Student: The target is a two-component response regulator from Rhodobacterales: MARILIADDDPSYHQAFYAAVEVLGHEAVGVASSDKVVPALKEQRFDILFLDVLMPGGGAISTIHAVRAVDADLPIVIITGNAAVFDSPIVSEGLRMAQARVPKTAGLDDLRRVIDDLLA

The starting minibinder is: SSQKEIDLEMARIYLDEIVAGGIPADFALELIKKIIDFLEKNYPDNPEAKDIIKRLKEAEKKIKAAQ

This is the structural model for those sequences.
Amino acid sequence: MARILIADDDPSYHQAFYAAVEVLGHEAVGVASSDKVVPALKEQRFDILFLDVLMPGGGAISTIHAVRAVDADLPIVIITGNAAVFDSPIVSEGLRMAQARVPKTAGLDDLRRVIDDLLA
Amino acid sequence: SSQKEIDLEMARIYLDEIVAGGIPADFALELIKKIIDFLEKNYPDNPEAKDIIKRLKEAEKKIKAAQ
């Protein structure tokens, strides 16, 4: 139903993410570095971007701005393996242009809720 | 990691991203101001925070001069 881009440098997380969104009735494509995000968006149409906050190949702030230069409306979800990062006001200020934040430990129900809200 | 360690690590990551020049100038200037205000309020005597603040002020000056 939706096509989702996941940007994360962990191949195991890619496989877990693909399986989760397929159960939810969606499909996902993965990139392993931030500098591959915009090229992927230009190659295919996507409905949501999931972006790891600490991925190599460029910072998350510059990636979000580069994405907005090519797609003003694409929902962006920030992910992290360390949910305590989301408690930092500095992180909130740097990533304020993102639409949601989800820990990598999120279960299927949490992912469904976030995706459904963004596609509504 | 403690909340201080996370805050300082993220401030350094954002400083590096600002210095690299991939962030629009207006967003970078606003972010610099907010990080400095936060570090001065919460970690005023921390040597690492003071160093980050100094480097953020240097970056702010360069961005303003380029505008």
């Amino acid at each position: 139903m939706a096509r989702i881009l996941i940007a994360d440098d962990d191949p195991s997380y890619h496989q877990a993410f693909y399986a989760a969104v397929e159960v939810l009735g969606h499909e996902a494509v993965g990139v392993a570095s931030s500098d591959k995000v915009v090229p992927a968006l230009k190659e295919q149409r996507f409905d949501i971007l999931f972006l790891d906050v600490l991925m190599p190949g460029g910072g998350a702030i510059s990636t979000i701005h580069a994405v907005r230069a090519v797609d003003a409306d694409l929902p962006i979800v920030i992910i992290t393996g360390n949910a305590a990062v989301f408690d930092s006001p500095i992180v909130s200020e740097g990533l304020r242009m993102a639409q949601a934040r989800v820990p990598k430990t999120a279960g299927l129900d949490d992912l469904r809720r976030v995706i459904d809200d963004l596609l509504a | 990691s403690s909340q201080k360690e996370i805050d300082l690590e993220m401030a350094r990551i954002y400083l590096d991203e600002i210095v690299a020049g991939g962030i629009p100038a207006d967003f970078a200037l606003e972010l610099i101001k907010k990080i400095i205000d936060f570090l001065e309020k919460n970690y005023p005597d921390n040597p690492e925070a003071k160093d980050i603040i100094k480097r953020l002020k240097e970056a702010e000056k360069k961005i303003k001069a380029a505008q």

How does it sit?

Tutor: The structures and binding effects here are plausible, but all are computed, not measured. Binder helix 1 lays Met10 and Tyr14 on a nonpolar patch that includes target Leu54, Ile61 and Val91, while its Glu17 hydrogen-bonds to the target backbone from Ala60 to Ser62. Binder helix 2 covers target His65, Ile90 and Gly94 and forms salt bridges with Glu93 and Arg96. Throughout, the binder residues we discuss are numbered below 40, the target's above 50.

Student: Binder Ile23 rests on target Ile61 and Ser62, and Leu31 on Glu93 and Gly94. Which way does I23F/L31N shift predicted affinity?

Tutor: Sharply downward. No reliable bound arrangement emerges, so contacts can't explain it. Phenylalanine may crowd the loop, or asparagine may be too polar to replace leucine.

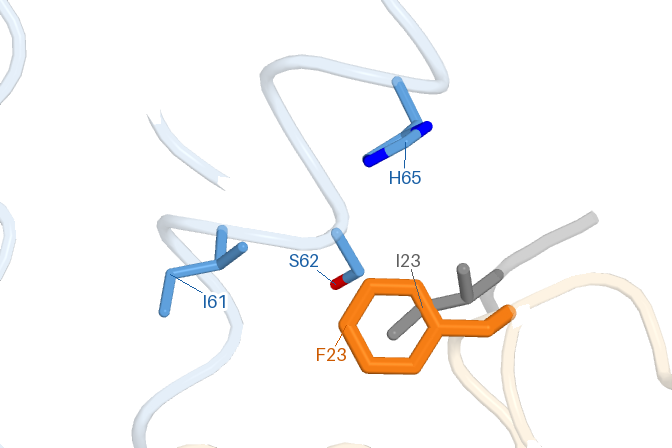
I23F beside target Ile61, Ser62 and His65, with the old side chain gray, the new one orange and target residues blue. Here and below, any dashes link polar atoms that lie close in one sampled model; the text goes by what most predictions agree on, which may be fewer bonds.

Student: E30W/L31H changes Leu31 again, along with binder Glu30, which pairs with target Arg96. Upgrade or downgrade?

Tutor: A predicted downgrade. Trp30 lies against Glu93 with the salt bridge gone, His31 keeps only Gly94, and binder Tyr14 loses hold of Val91. Two new rings may disturb how both helices sit.

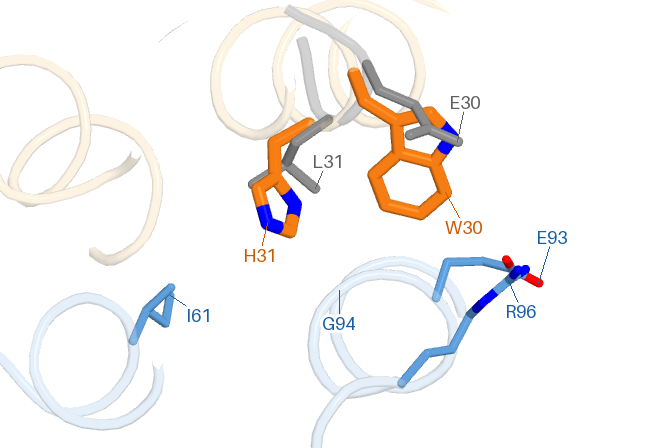
E30W and L31H with target Ile61, Glu93, Gly94 and Arg96.

Student: Binder Glu17 grips the target backbone, and Phe27 touches target Ile61, His65, Arg96 and Met97. What's the effect of E17Q/F27I?

Tutor: Strongly negative in the prediction, with no dependable docking. Glutamine keeps the length but drops the charge, and isoleucine lacks the broad aromatic face. Either could be responsible.

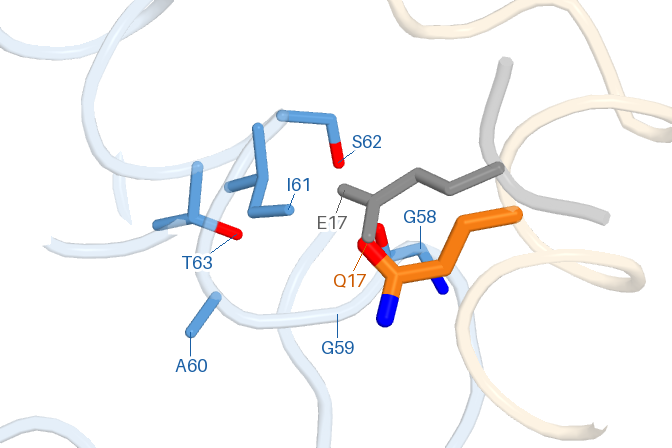
E17Q beside the target stretch from Gly58 to Thr63.

Student: Binder Ile13 only grazes target Leu54, and Pro24 leans on His65. Does I13W/P24E enhance binding?

Tutor: No, predicted binding falls steeply, and the mutant can't be placed with confidence. Perhaps tryptophan doesn't fit, or the loop needs proline's stiffness.

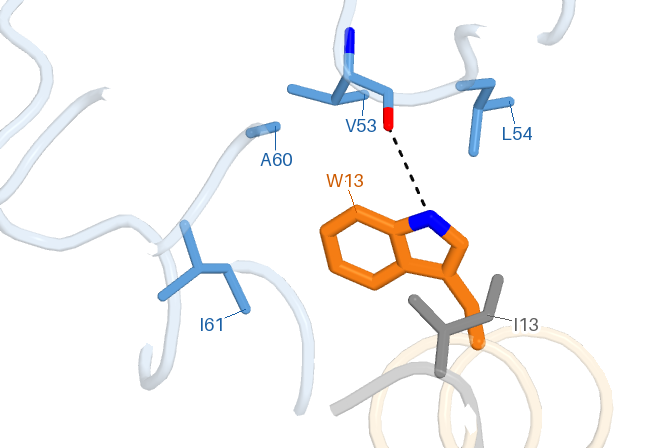
I13W near target Val53, Leu54, Ala60 and Ile61.

Student: Y14I/E17W replaces the backbone-binding Glu17 and also Tyr14, which contacts target Ile61, Ile90, Val91 and Gly94. Keep or toss?

Tutor: Toss; modelled binding is much worse, and no clear pose appears. Tryptophan can't accept hydrogen bonds as a carboxylate does, and isoleucine may leave tyrosine's space underfilled.

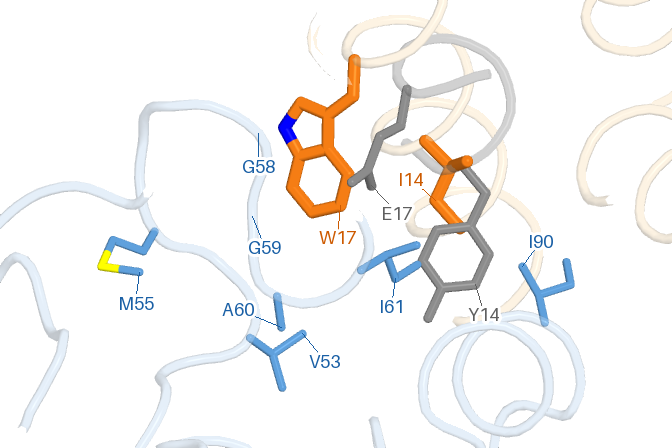
Y14I and E17W among target residues including Val53, Gly59, Ile61 and Ile90.

Student: Binder Lys34 forms a salt bridge with target Glu93, while Ile13 skims Leu54. Which way does I13A/K34R move affinity?

Tutor: Neither way; predicted affinity is about unchanged, so the starting design remains the current lead. Arg34 keeps the bridge and Ala13 still skims Leu54, though a few contacts elsewhere slip. Apparently either positive side chain serves, and isoleucine's bulk adds little.

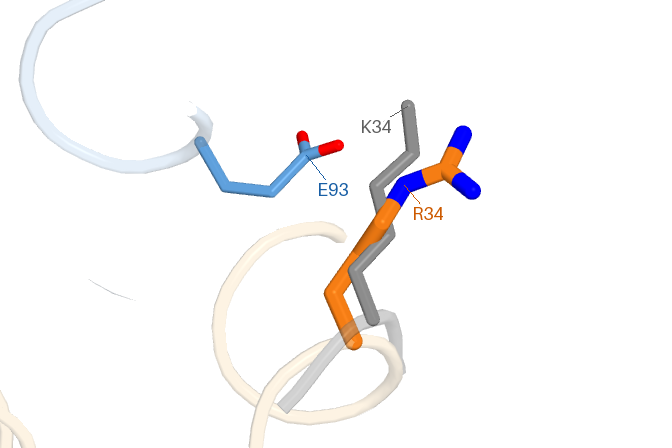
K34R beside target Glu93.

Student: Binder Lys4 has no lasting target contact, and Tyr14 sits on the nonpolar patch, hydrogen-bonded to Val91's backbone. Is K4E/Y14W an upgrade or a downgrade?

Tutor: A predicted upgrade, and it becomes the current lead. Trp14 additionally reaches target Val53 and Leu95 and moves the hydrogen bond to the backbone of Ile90, which binder Ala11 now touches. Glu4 stays clear. The larger ring plausibly covers more nonpolar surface, though neither edit is tested alone.

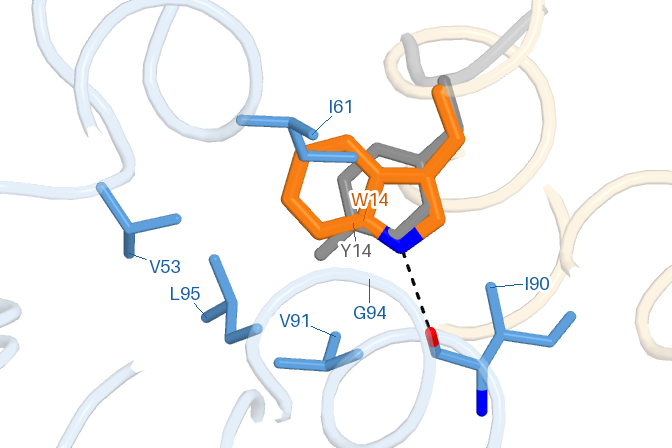
Y14W with target Val53, Ile61, Ile90, Val91, Gly94 and Leu95.

Student: Binder Asp7 hydrogen-bonds to target Ser88, and Leu31 covers Glu93 and Gly94. What's the effect of D7N/L31A?

Tutor: Very negative, as computed. Asn7 keeps the hydrogen bond, but Ala31 hardly reaches Glu93, and Trp14 loses Val91 and Leu95. Leucine may brace the neighbouring packing, though aspartate's charge could matter too.

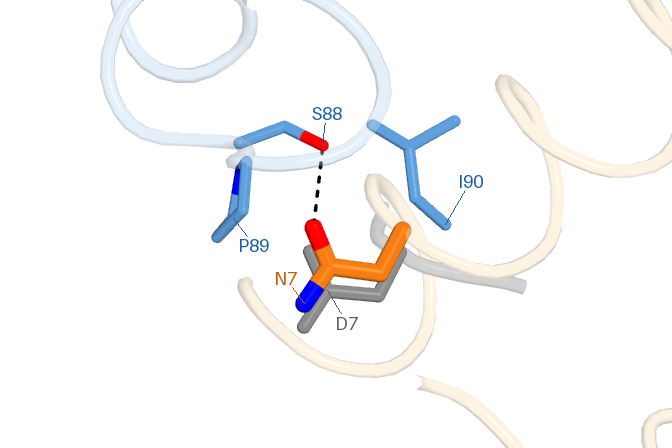
D7N beside target Ser88, Pro89 and Ile90.

Student: Binder Ile6 meets target Ala84 and Val85, and Ala11 meets Ile90. Does I6Y/A11N enhance binding?

Tutor: No, it is predicted to reduce binding greatly. Without a trustworthy complex, I can only suggest that larger, more polar side chains keep helix 1 from lying close.

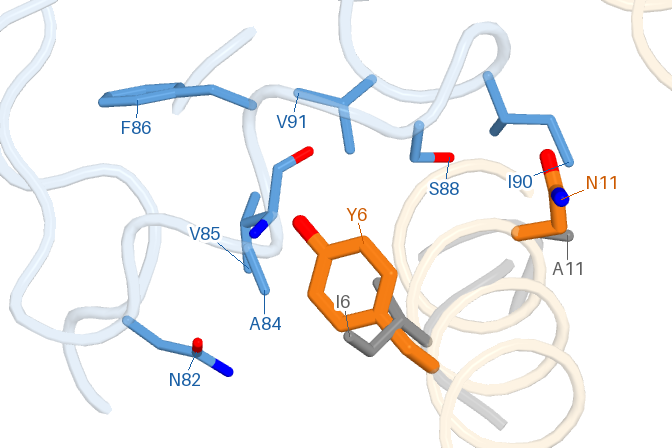
I6Y/A11N laid onto the earlier design's pose, near target Ala84, Val85 and Ile90.

Student: Binder Pro24 and Phe27 both touch target His65, and the ring also meets Ile61 and Arg96. P24I/F27D: keep or toss?

Tutor: Toss; expected binding worsens badly. Ile24 still touches His65, and Asp27 gains a hydrogen bond to it and a salt bridge with Arg96, but gives up Ile61. Those bonds may not repay the cost of stripping water from a charge, and losing proline may hurt as well.

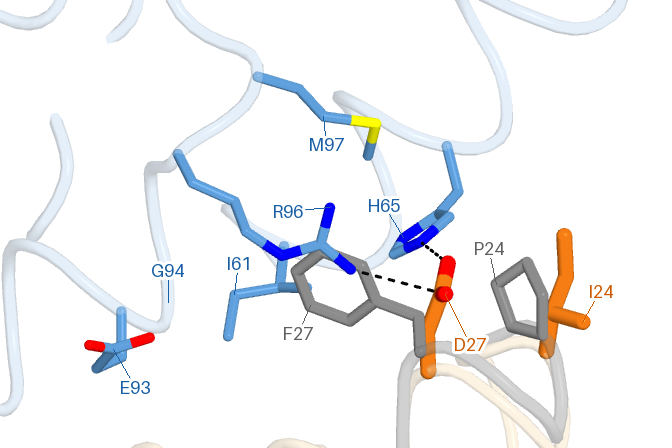
P24I and F27D with target residues including Ile61, His65 and Arg96.

Student: Binder Lys34 pairs with target Glu93, and Phe38 covers Pro89 and Ile90. Where does K34L/F38M send affinity?

Tutor: Far downward, by prediction. Leu34 touches Ile90 and Glu93 but can't form the salt bridge, and Met38 misses Pro89. The added nonpolar contact seems a poor trade for those losses.

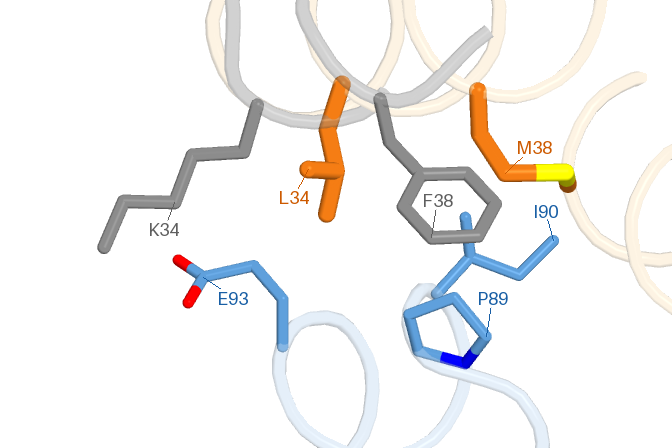
K34L and F38M beside target Pro89, Ile90 and Glu93.

Student: Binder Trp14 spans the nonpolar patch, and Phe27 lies against target Ile61, His65 and Arg96. Is W14F/F27H an upgrade or a downgrade?

Tutor: A computed upgrade, so both edits enter the current lead. Phe14 keeps the patch except Val53, with no hydrogen bond. His27 leaves Ile61 but hydrogen-bonds to His65 and Glu93's backbone. Position 14 apparently needs no polar group, although the gain can't be assigned to either edit.

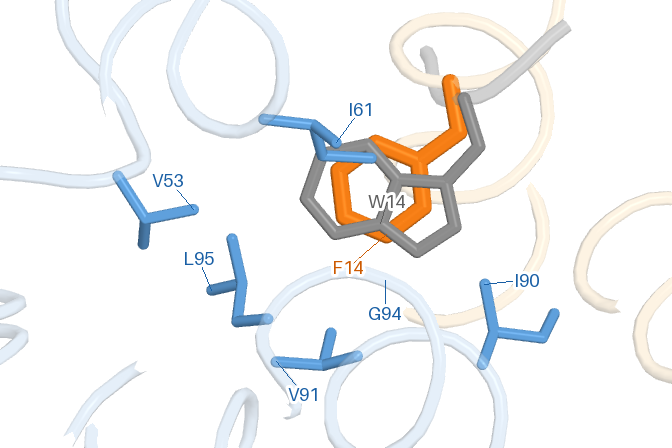
W14F with target Val53, Ile61, Ile90, Val91, Gly94 and Leu95.

Student: Binder Gln3 brushes target Ala84, Asp87 and Ser88, while Glu17 holds the backbone of Ala60 to Ser62. What's the effect of Q3K/E17S?

Tutor: Heavily negative for predicted binding. Lys3 finds no stable partner, and Ser17 bonds only to Gly58's backbone. Serine is probably too short, and lacks the charge, to reproduce glutamate's network.

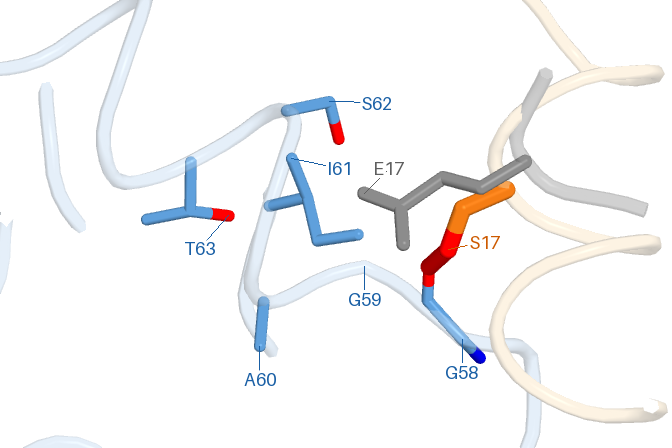
E17S beside target Gly58 through Thr63.

Student: E17L/G22R replaces that same glutamate, plus binder Gly22, which is just within reach of target Ser62. Does it enhance binding?

Tutor: No, modelled binding is far weaker, with no convincing placement. Leucine's side chain can't hydrogen-bond, and arginine may strain the loop. Every mutant so far that lacks Glu17 fares very poorly, though each carries a second edit.

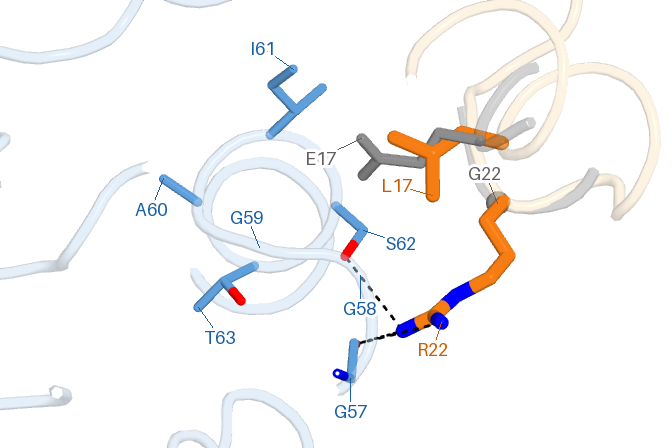
E17L and G22R along target Gly57 through Thr63.

Student: Binder Ile13 lightly touches target Leu54 and Gly58, and His27 hydrogen-bonds to His65 and Glu93. I13E/H27W: keep or toss?

Tutor: Toss; predicted binding suffers greatly. Trp27 trades those bonds for packing against Ile61, His65, Arg96 and Met97, and Glu13 presses on Leu54. A charge against leucine may be costly, or tryptophan may be too bulky; the contacts don't settle it.

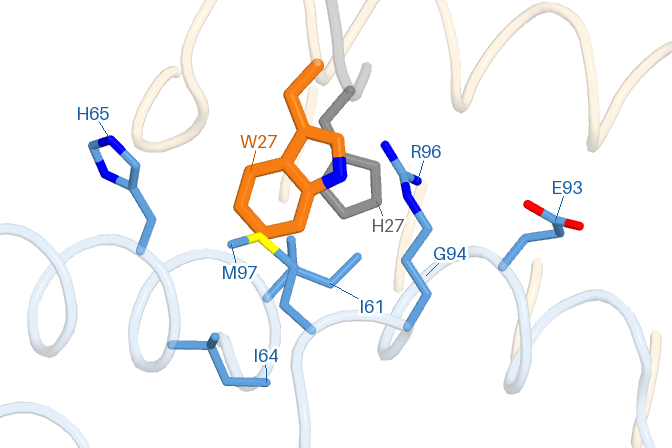
H27W with target residues including Ile61, His65, Arg96 and Met97.

Student: Binder Met10 contacts target Leu54, Val85 and Val91, and His27 still has its hydrogen bonds. Which way does M10F/H27F shift affinity?

Tutor: Upward; predicted affinity rises, making this the current lead. Phe10 keeps methionine's partners and adds Val53. Phe27 regains Ile61 and Met97, and binder Lys34 recovers its salt bridge with Glu93, though it sits near the like-charged Arg96. Fuller nonpolar coverage is a reasonable explanation for the pair's gain.

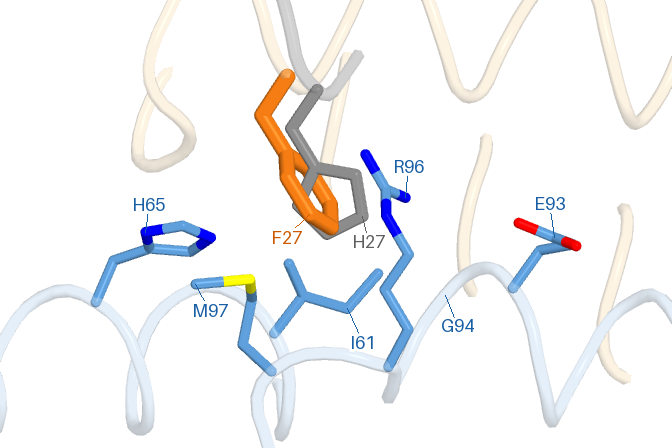
H27F with target residues including Ile61, His65, Arg96 and Met97.

Student: Binder Phe14 nestles among target Ile61, Ile90, Val91, Gly94 and Leu95, while Gly22 grazes Ser62. Is F14Q/G22A an upgrade or a downgrade?

Tutor: A large predicted downgrade. Gln14 retains only Ile61, Ala22 still just grazes Ser62, and Phe27 loses Met97. A flexible polar chain probably can't stand in for a ring on this greasy surface, though alanine could also alter the loop.

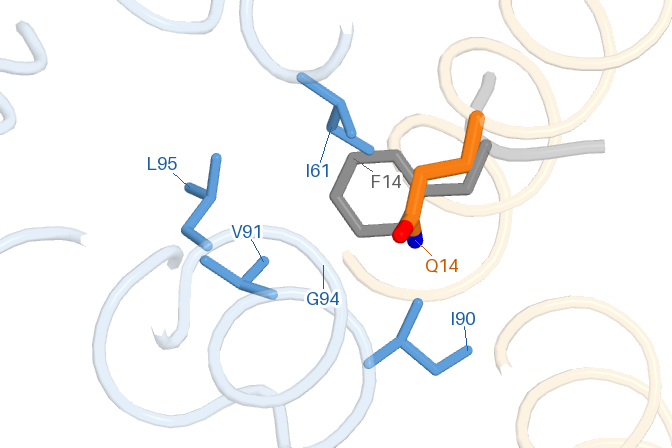
F14Q with target Ile61, Ile90, Val91, Gly94 and Leu95.

Student: Binder Ile6 rests on target Ala84 and Val85, and Asp7 bonds to Ser88. What's the effect of I6M/D7T?

Tutor: Strongly negative, as modelled. Met6 keeps both neighbours, while Thr7 touches Ile90 and drops the Ser88 bond. That loss, or methionine's greater flexibility, may explain it.

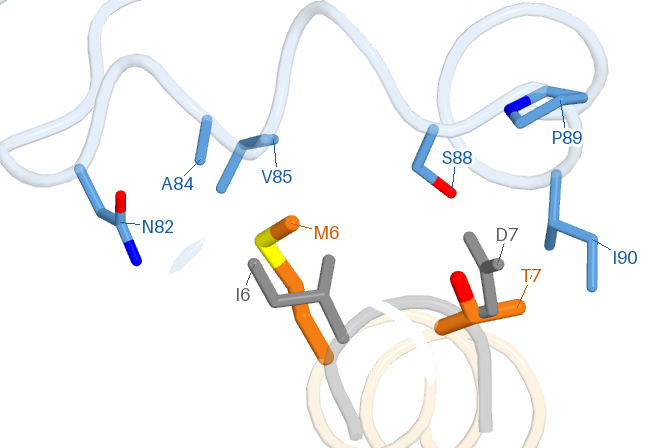
I6M and D7T with target residues including Ala84, Val85, Ser88 and Ile90.

Student: Which design is best overall?

Tutor: The one carrying K4E/M10F/Y14F, with Phe27 restored. It is predicted to bind far better than the start, with a confidently modelled interface: SSQEEIDLEFARIFLDEIVAGGIPADFALELIKKIIDFLEKNYPDNPEAKDIIKRLKEAEKKIKAAQ

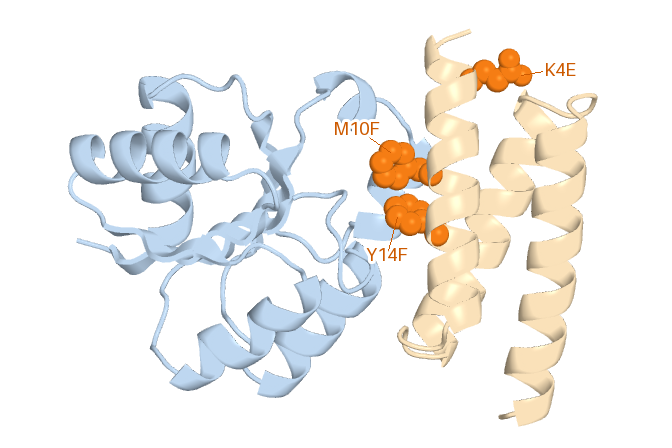
The whole final complex, with the target pale blue, the binder pale orange and side chains that differ from the start as orange spheres.

Student: So what does this target want from a binder?

Tutor: The predictions favor aromatic rings at binder positions 10 and 14, over the target patch of Val53, Leu54, Ile61, Ile90, Val91 and Leu95. Beside them, they favor Glu17 reaching the backbone of Ala60 to Ser62, and further along the helix, Asp7 at Ser88 and Ile6 on Ala84 and Val85.

In the loop and helix 2, they favor keeping Ile23 and Pro24, a medium-sized ring at 27 against target His65, Leu31 over Gly94, and Phe38 on Pro89 and Ile90. Glu30 and a positive residue at 34 complement target Arg96 and Glu93.

Because the edits come in pairs, these single-position lessons are inferences. Still, the predictions argue against replacing Glu17, putting nonaromatic residues at 14 or 27, and making Leu31 smaller or more polar.